# Swap by swap: a minibinder for a Cro/CI family regulator

Our target is a bacterial Cro/CI family transcriptional regulator.

Target sequence: MRNFIPAKKRVDVSPGESVRIIRELQGLTQTQLSELCGIPQTTISGIETGRINLGVERAKALAIALRCHPAVLVFPGWEVPNAA

Starting binder sequence: WIENLRETIPKLERMRRRLERQANGGEADPNDEEDRQVDAILAAAGDPEEYLAKAKIIIDRMRDVLASLEAAEASQ

Predicted complex (target, then binder):
């Protein structure tokens, strides 16, 4: 018997897929995103395809350029920073 | 980050809705730049319904992060 995880949205969006989809929905090429964030275009391609890991520093740079938040790029397990 | 998310969420939502319309049988206007962008996305996606589902998950995640940031700001 196949069961959905309760109220599951399609939660299997990889960090690379998140970068790609957010970039594409905003009409940006990989080259344009590269210009906005300073990450080489070939590195962005590797991140989007999963060949290159998306680390914290690059997630911050991409989030700034894409005008979102690093937690959006690196999965739901990311917690909102707080002083506690 | 809050202002970025407030700005970006509606932009992505509008584009996702445009994608959804064209995936459901709407034809692109080849003279409309956004329709050409949507067509390119759909052609490259392989599975348009999966792309749309992932886009919705990402936008919902942005809303969740925004709500969490707003709650954290209020508690500081």
């Amino acid at each position: 018997m196949r069961n959905f995880i309760p109220a599951k949205k399609r939660v299997d969006v990889s960090p690379g897929e998140s970068v790609r989809i957010i970039r594409e929905l905003q009409g940006l090429t990989q080259t344009q995103l590269s210009e906005l964030c300073g990450i080489p275009q070939t590195t962005i391609s590797g991140i989007e395809t999963g060949r290159i890991n998306l680390g914290v520093e690059r997630a911050k740079a991409l989030a700034i350029a894409l005008r979102c938040h690093p937690a959006v790029l690196v999965f739901p397990g990311w917690e909102v920073p707080n002083a506690a | 980050w809050i202002e970025n998310l407030r700005e970006t969420i509606p932009k992505l939502e509008r584009m996702r809705r445009r994608l959804e319309r064209q995936a459901n049988g709407g034809e692109a206007d080849p003279n409309d730049e956004e329709d050409r962008q949507v067509d390119a996305i759909l052609a490259a996606a392989g599975d348009p319904e999966e792309y749309l589902a992932k886009a919705k998950i990402i936008i919902d995640r942005m809303r969740d992060v925004l709500a969490s940031l707003e709650a954290a700001e209020a508690s500081q």

Every structure and binding outcome here is a computed prediction, and none comes from an experiment.

## 1. T8L, I57E, R61V and V65M

Let's take the starting binder as our baseline. In its first helix, Thr8 hydrogen-bonds to the backbone of target Arg67. In its third, Ile57 touches target Val11 and Val13, Arg61 touches Phe75, and Val65 touches His69 and Val72.

Together, these swaps are predicted to diminish binding, so we leave them behind. Binder Leu8 meets target Gln26 and Cys68 but has no hydroxyl for the hydrogen bond. Glu57 loses target Val11, Val61 shifts to Val72, and Met65 adds Ala71. The missing bond may matter, though we cannot separate the four effects.

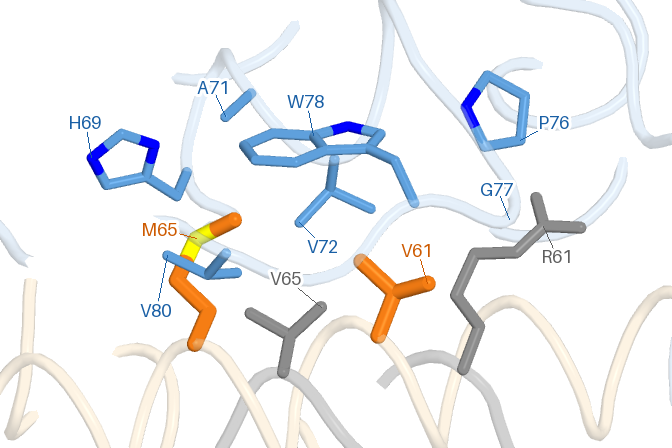
V65M and R61V near target His69, Ala71 and Val72, with old side chains gray, new ones orange and target residues blue. In every panel, a dashed line is a polar contact in that particular model; only those that persist from model to model count as bonds in the text.

## 2. W1E

Now look at the binder's tip, where Trp1 lies against target Ala63, Ile64, Cys68, His69 and Pro70.

Glutamate here is predicted to boost binding, and this becomes our baseline. Glu1 only grazes target His69, while binder Val65 picks up Ala71. Giving up so much contact would ordinarily look costly, so the contacts don't explain the gain.

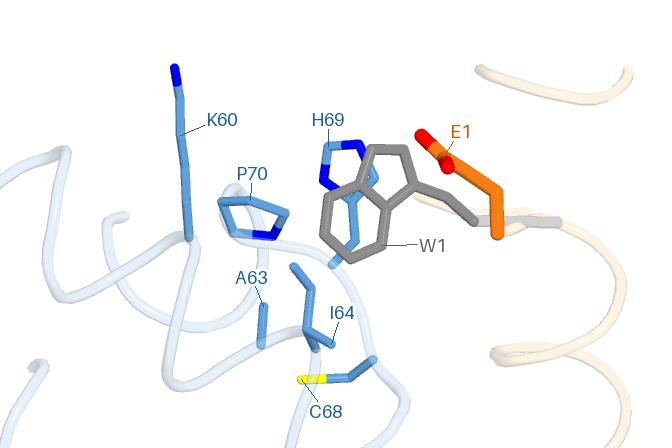
W1E beside target Ala63, Ile64, His69 and Pro70.

## 3. L12Q, I41F and M62V

Here each binder helix takes a swap. Leu12 rests on target Ile22, Leu25 and Gln26, Ile41 on Glu24 and Leu25, and Met62 on Ile22 and Val72.

Predicted binding diminishes, and the baseline stands. Gln12 keeps only target Leu25, Phe41 only Glu24, and Val62 only Val72. A polar glutamine and a short valine both let go of target Ile22, plausibly leaving that greasy side chain less well covered.

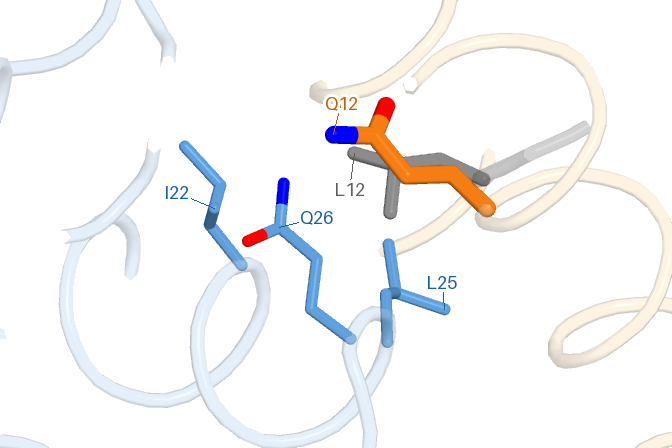
L12Q with target Ile22, Leu25 and Gln26.

## 4. M15I

What about Met15, which leans on target Leu25 from the binder's first helix?

Isoleucine is predicted to leave binding about unchanged, so we keep methionine. Ile15 still reaches target Leu25, suggesting that either hydrophobic shape serves. Elsewhere, binder Gln37 gains hydrogen bonds to the target backbone, and binder Leu12 loses Ile22.

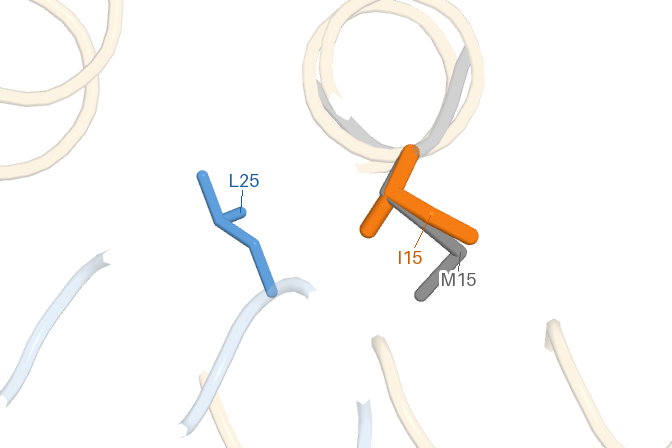
M15I next to target Leu25.

## 5. K11L, L12F, I57K and R61K

Binder Lys11 has no lasting partner, while Leu12 covers target Ile22, Leu25 and Gln26. Ile57 sits on target Val11 and Val13, and Arg61 touches Phe75 and hydrogen-bonds to Ser18.

This design is predicted to diminish binding, and we set it aside. Leu11 stays unengaged, Phe12 keeps the same partners, and Lys57 adds a bond to the backbone of target Val11. Lys61 moves to target Val72, and binder Met15 loses Leu25. Perhaps the larger ring at position 12 disturbs the neighboring packing.

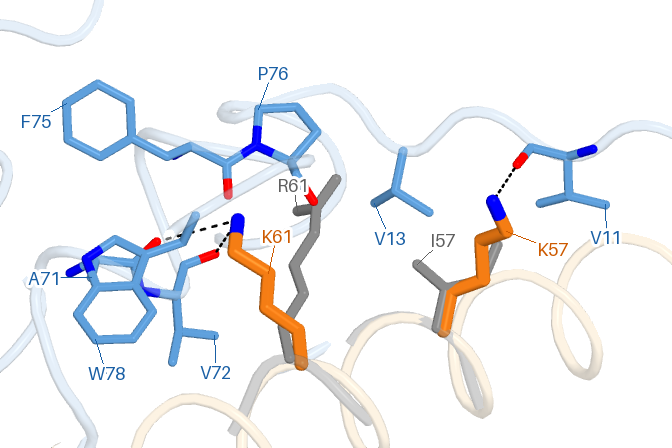
R61K and I57K near target Val11, Val13 and Val72, with the old binder overlaid on the new pose.

## 6. L5S, I58E, M62L and V65W

Binder Leu5 touches target Cys68 and His69. Along the third helix, Ile58 nestles among target Val13, Ser18, Ile21 and Ile22, Met62 spans Ile22 and Val72, and Val65 meets His69, Ala71 and Val72.

The prediction is sharply diminished binding, so nothing carries forward. Glu58 hydrogen-bonds to target Ser18 but loses both isoleucines. Leu62 also loses target Ile22, Ser5 makes only glancing contact, and Trp65 keeps valine's partners. Putting a charge in a hydrophobic patch while thinning the packing around it is a likely cost.

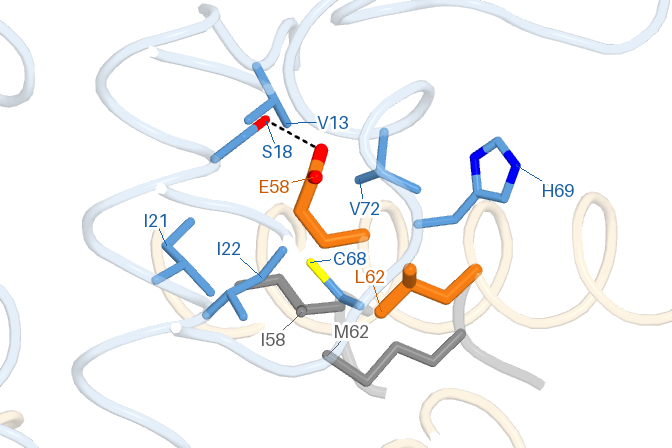
I58E and M62L among target Ser18, Ile21, Ile22 and Val72.

## 7. E1M, R18K and I57V

Back at the binder's tip, Glu1 just brushes target His69. Binder Arg18 has no stable contact, and Ile57 lies on target Val11 and Val13.

These swaps are predicted to boost binding, and all three enter the baseline. Met1 settles against target His69, and Val57 keeps both valines. Lys18 remains free, while binder Lys11 gains a hydrogen bond to target Gln26. An uncharged, flexible tip may pack better, but no swap is tested alone.

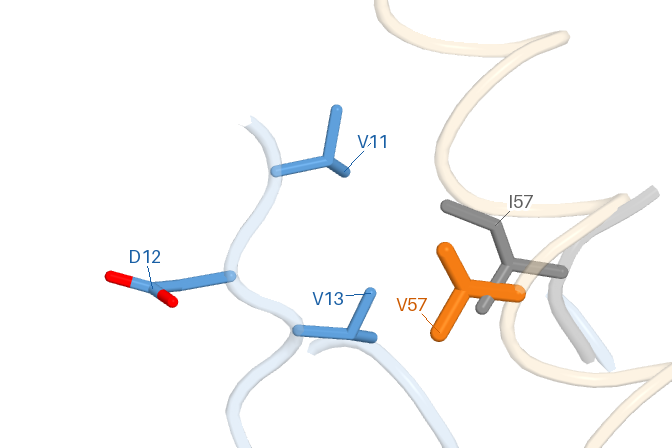
I57V beside target Val11, Asp12 and Val13.

## 8. A44K, R61S and D64S

Neither Ala44, in the binder's second helix, nor Asp64, in its third, holds on to the target. Arg61 now hydrogen-bonds to target Ser18 and the backbone of Val72.

Predicted binding hardly moves, and we keep the baseline. Lys44 forms a salt bridge with target Glu24, and Ser61 and Ser64 bond to the target backbone at Trp78 and Val80, respectively. Binder Lys11, Val57 and Val65 each lose contact, so gains and losses may cancel.

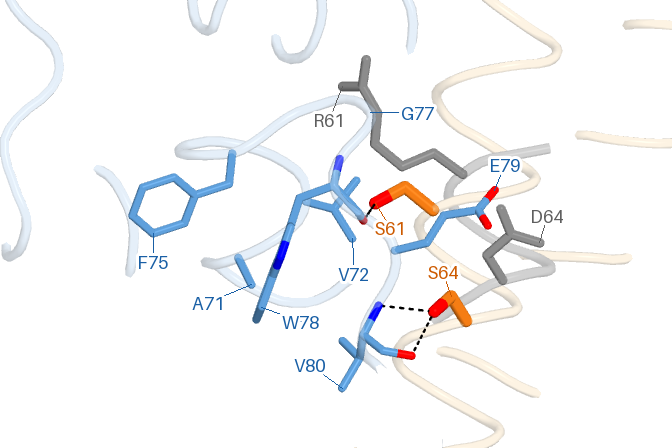
R61S and D64S near target Trp78, Glu79 and Val80.

## 9. I41K, Y51W and L69T

Binder Ile41 touches target Glu24. Tyr51, in the third helix, hydrogen-bonds to that same glutamate and rests on target Ile21, while binder Leu69 skims target His69.

This combination is predicted to diminish binding greatly, and we drop it. Yet Lys41 still touches target Glu24, and Trp51 keeps tyrosine's contacts and adds Leu25. Thr69 disengages, and binder Lys11 loses target Gln26. The larger ring may crowd the interface, but the contacts don't account for so large a drop.

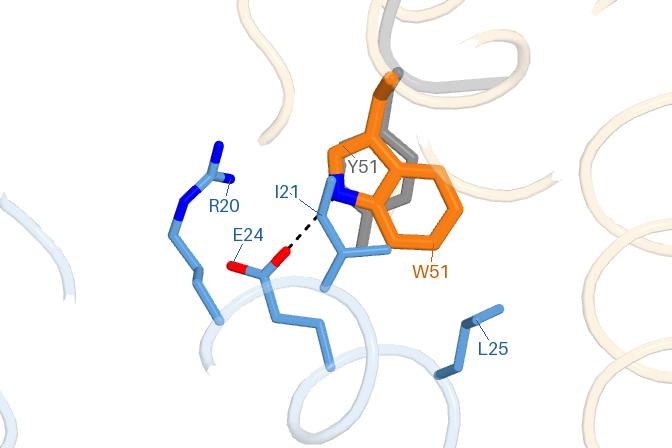
Y51W with target Ile21, Glu24 and Leu25.

## 10. M1W, A28G and S68Q

Binder Met1 sits on target His69, Ala28 lies in a loop without a target partner, and Ser68 touches target Val80.

Binding is predicted to diminish, so the baseline holds. Trp1 regains its broad footprint, neither Gly28 nor Gln68 engages the target, and binder Lys11 loses its bond to target Gln26. Design 2 makes tryptophan a reasonable suspect: touching more of the target need not help.

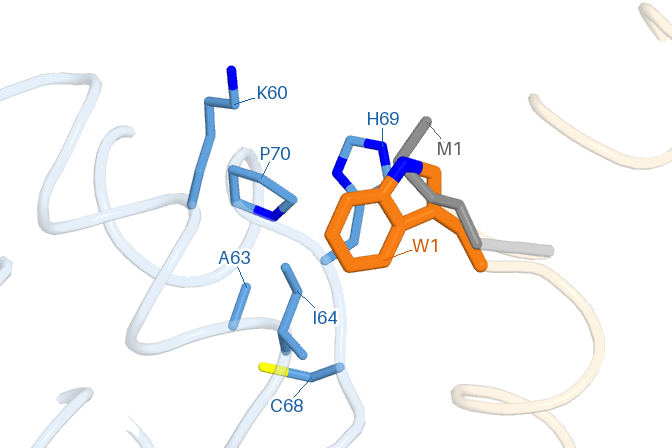
M1W beside target Ala63, Ile64, His69 and Pro70.

## 11. L12H, Q37N, M62W and V65W

Recall that binder Leu12 and Met62 share target Ile22, with Leu12 also on Leu25 and Gln26, and Met62 on Val72. Val65 meets target His69, Ala71 and Val72, and Gln37 grazes Gly27.

Here predicted binding diminishes steeply, and we keep none of it. His12 bonds to target Gln26 but leaves Ile22. Trp62 adds target Cys68, Trp65 trades Ala71 and Val72 for Trp78, and binder Asn37 changes little. Two tryptophans on neighboring helical turns may be too bulky, and histidine probably replaces leucine's hydrophobic surface poorly.

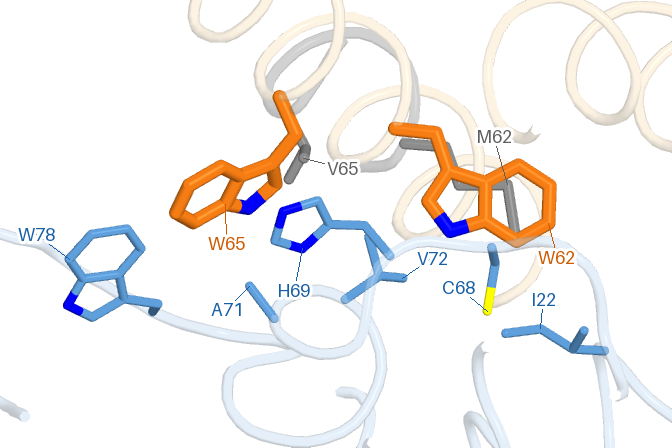
V65W and M62W near target Ile22, His69, Val72 and Trp78.

## 12. A53D, V57K, M62E and V65M

These swaps all lie along the binder's third helix. Ala53 and Val57 share target Val11, Met62 touches Ile22 and Val72, and Val65 touches His69, Ala71 and Val72.

The design is predicted to diminish binding severely, leaving our baseline in place. Asp53 and Lys57 both lose target Val11. Glu62 bonds to the backbone of target His69 but gives up Ile22, and Met65 exchanges Ala71 and Val72 for Val80. Three new charges probably suit this hydrophobic surface badly, since burying a charge strips away its water.

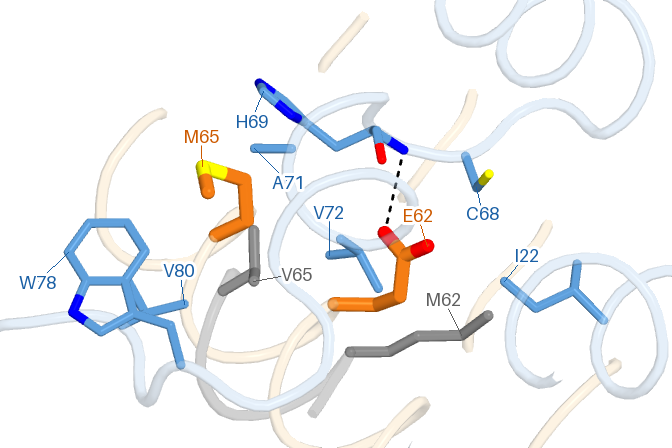
M62E and V65M with target Ile22, His69, Val72 and Val80.

## 13. A55Y

Binder Ala55, also in the third helix, makes only faint contact with target Ile21 and Leu25.

Tyrosine alone is predicted to diminish binding sharply, so alanine stays. Tyr55 presses on target Leu25, while binder Lys11 and Leu12 lose their packing against Gln26. The likely reading is that there is too little room for a ring, and it displaces its neighbors.

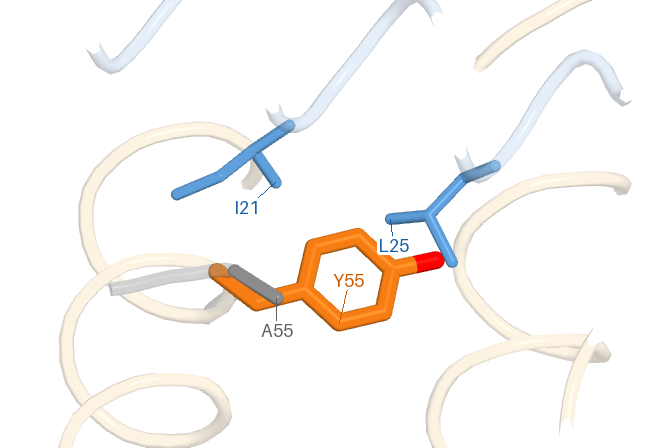
A55Y next to target Ile21 and Leu25.

## 14. D64S

Now we take one swap from design 8 by itself. Binder Asp64 has no persistent target contact.

Binding is predicted to stay about level, and the baseline is unchanged. Ser64 finds no partner either, so its earlier backbone bond seems to depend on the accompanying swaps.

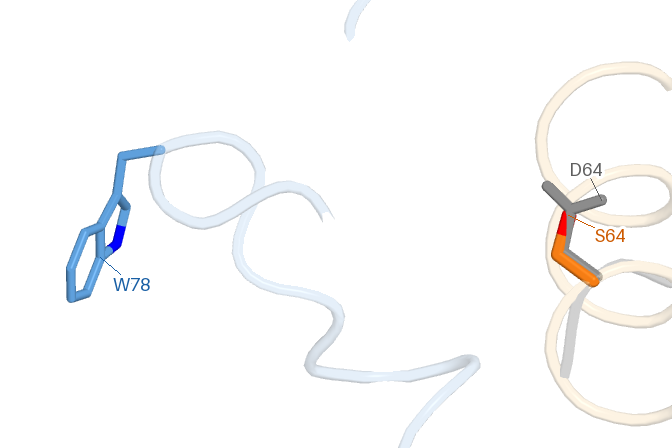
D64S with target Trp78.

## 15. R61S

We do the same for binder Arg61, which bonds to target Ser18 and both touches and bonds to Val72.

Predicted binding is essentially unaffected, and we retain arginine. Ser61 only skirts the target, while binder Met62 gains target Cys68. Arginine's hydrogen bonds apparently bring little net benefit, perhaps because water can satisfy the same groups.

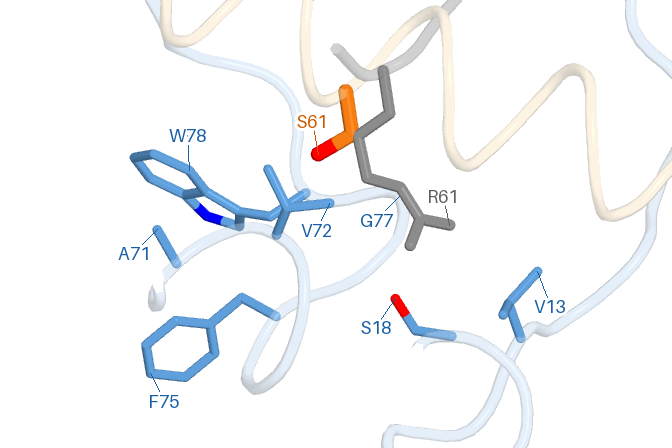
R61S near target Ser18, Val72 and Phe75.

## 16. N4I, D39V, D64S and S68E

In the binder's first helix, Asn4 touches and hydrogen-bonds to target Arg67. Binder Asp39 and Asp64 have no regular partners, and Ser68 touches target Val80.

This set is predicted to boost binding and becomes the baseline. Ile4 lies against target Arg67 without the hydrogen bond, and the other three new residues make no lasting contact. Binder Met1 and Met62 both gain target Cys68, though Leu5 loses His69 and Val65 loses Val72. Isoleucine may suit the hydrocarbon stretch of arginine's side chain, but the credit belongs to the group.

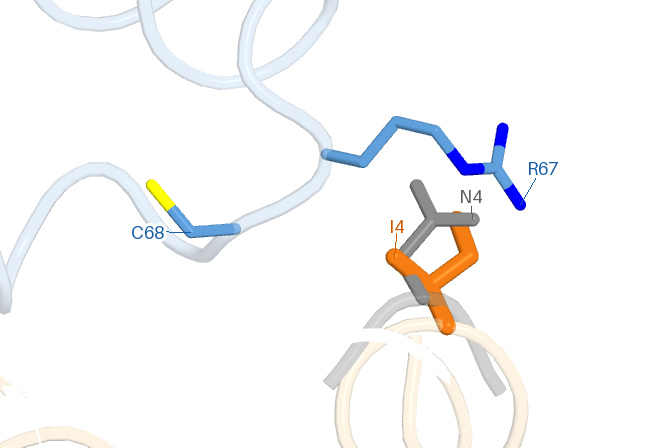
N4I beside target Arg67 and Cys68.

## 17. M1W, I4P and T8V

Binder Met1 now touches target Cys68 and His69. Ile4 and Thr8 both rest on target Arg67, with Thr8 bonding to its backbone.

Predicted binding is greatly diminished, and we discard these swaps. Trp1 spreads out again, and Pro4 and Val8 still touch target Arg67, but the backbone bond disappears, as does binder Lys11's bond to Gln26. Valine's missing hydroxyl, proline's constraint on the helix and the returning tryptophan could all contribute.

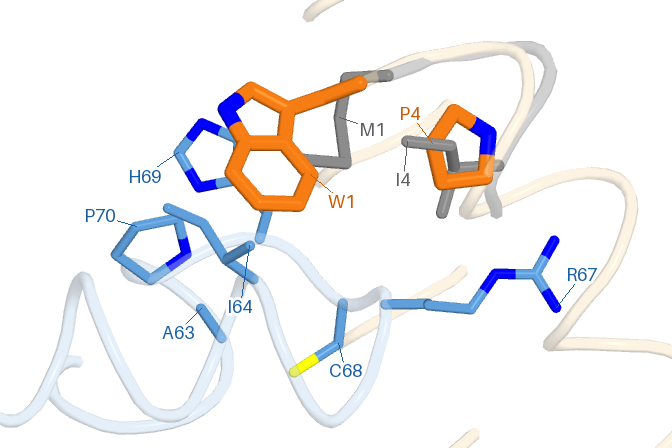
M1W and I4P near target Arg67, Cys68 and His69.

## 18. L12H, V57F and R61W

Binder Leu12 touches target Leu25 and Gln26, and Val57 touches Val11 and Val13. Arg61 lies on target Phe75 and bonds to Ser18 and the backbone of Val13.

These swaps are predicted to diminish binding steeply, so the baseline remains. His12 keeps leucine's partners, and Phe57 and Trp61 reach target Pro76 and Gly77. Meanwhile, binder Leu5 loses target Cys68, and binder Thr8 and Lys11 lose their hydrogen bonds. Bulk on the third helix may be levering the first out of place.

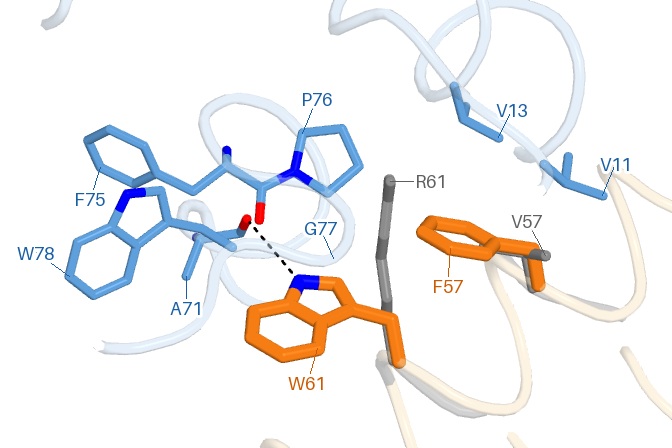
R61W and V57F with target Val13, Phe75, Pro76 and Gly77.

## What this target wants

Our best binder is design 16, which is predicted to boost binding greatly over the start. It carries W1M, N4I, R18K, D39V, I57V, D64S and S68E.

Final binder sequence: MIEILRETIPKLERMRRKLERQANGGEADPNDEEDRQVVAILAAAGDPEEYLAKAKVIIDRMRSVLAELEAAEASQ

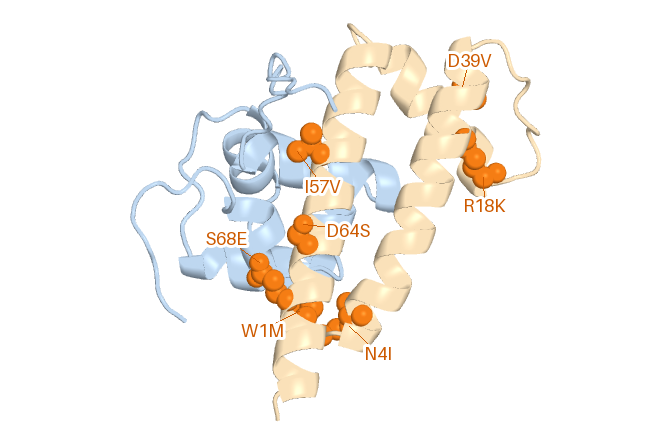
The whole final complex, with the target pale blue, the binder pale orange and side chains that differ from the start as orange spheres.

So what do the predictions favor? First, they favor a hydrophobic face of moderately sized side chains. Binder Leu12, Met15, Ile58 and Met62 together cover target Ile21, Ile22, Leu25 and Val72, and isoleucine also serves at position 15. Binder Ala53 and Val57 meet the target loop around Val11, while binder Met1, Ile4, Leu5 and Val65 line the stretch from Arg67 to His69.

Second, the favored design keeps polar partners around that face: binder Glu7 and Thr8 with target Arg67, Lys11 with Gln26, Tyr51 with Glu24, and Lys54 with Glu17. None of these is swapped alone, so their individual worth is uncertain. Binder positions 61 and 64 both tolerate serine.

Finally, the predictions argue against tryptophan at binder position 1 and a large ring at 55. With less certainty, because the swaps come in groups, they disfavor charges at 58 and 62, polar residues at 12, extra bulk at 65 and losing the hydroxyl at 8. They favor keeping the hydrophobic patch snugly covered over adding large side chains to reach more of the target.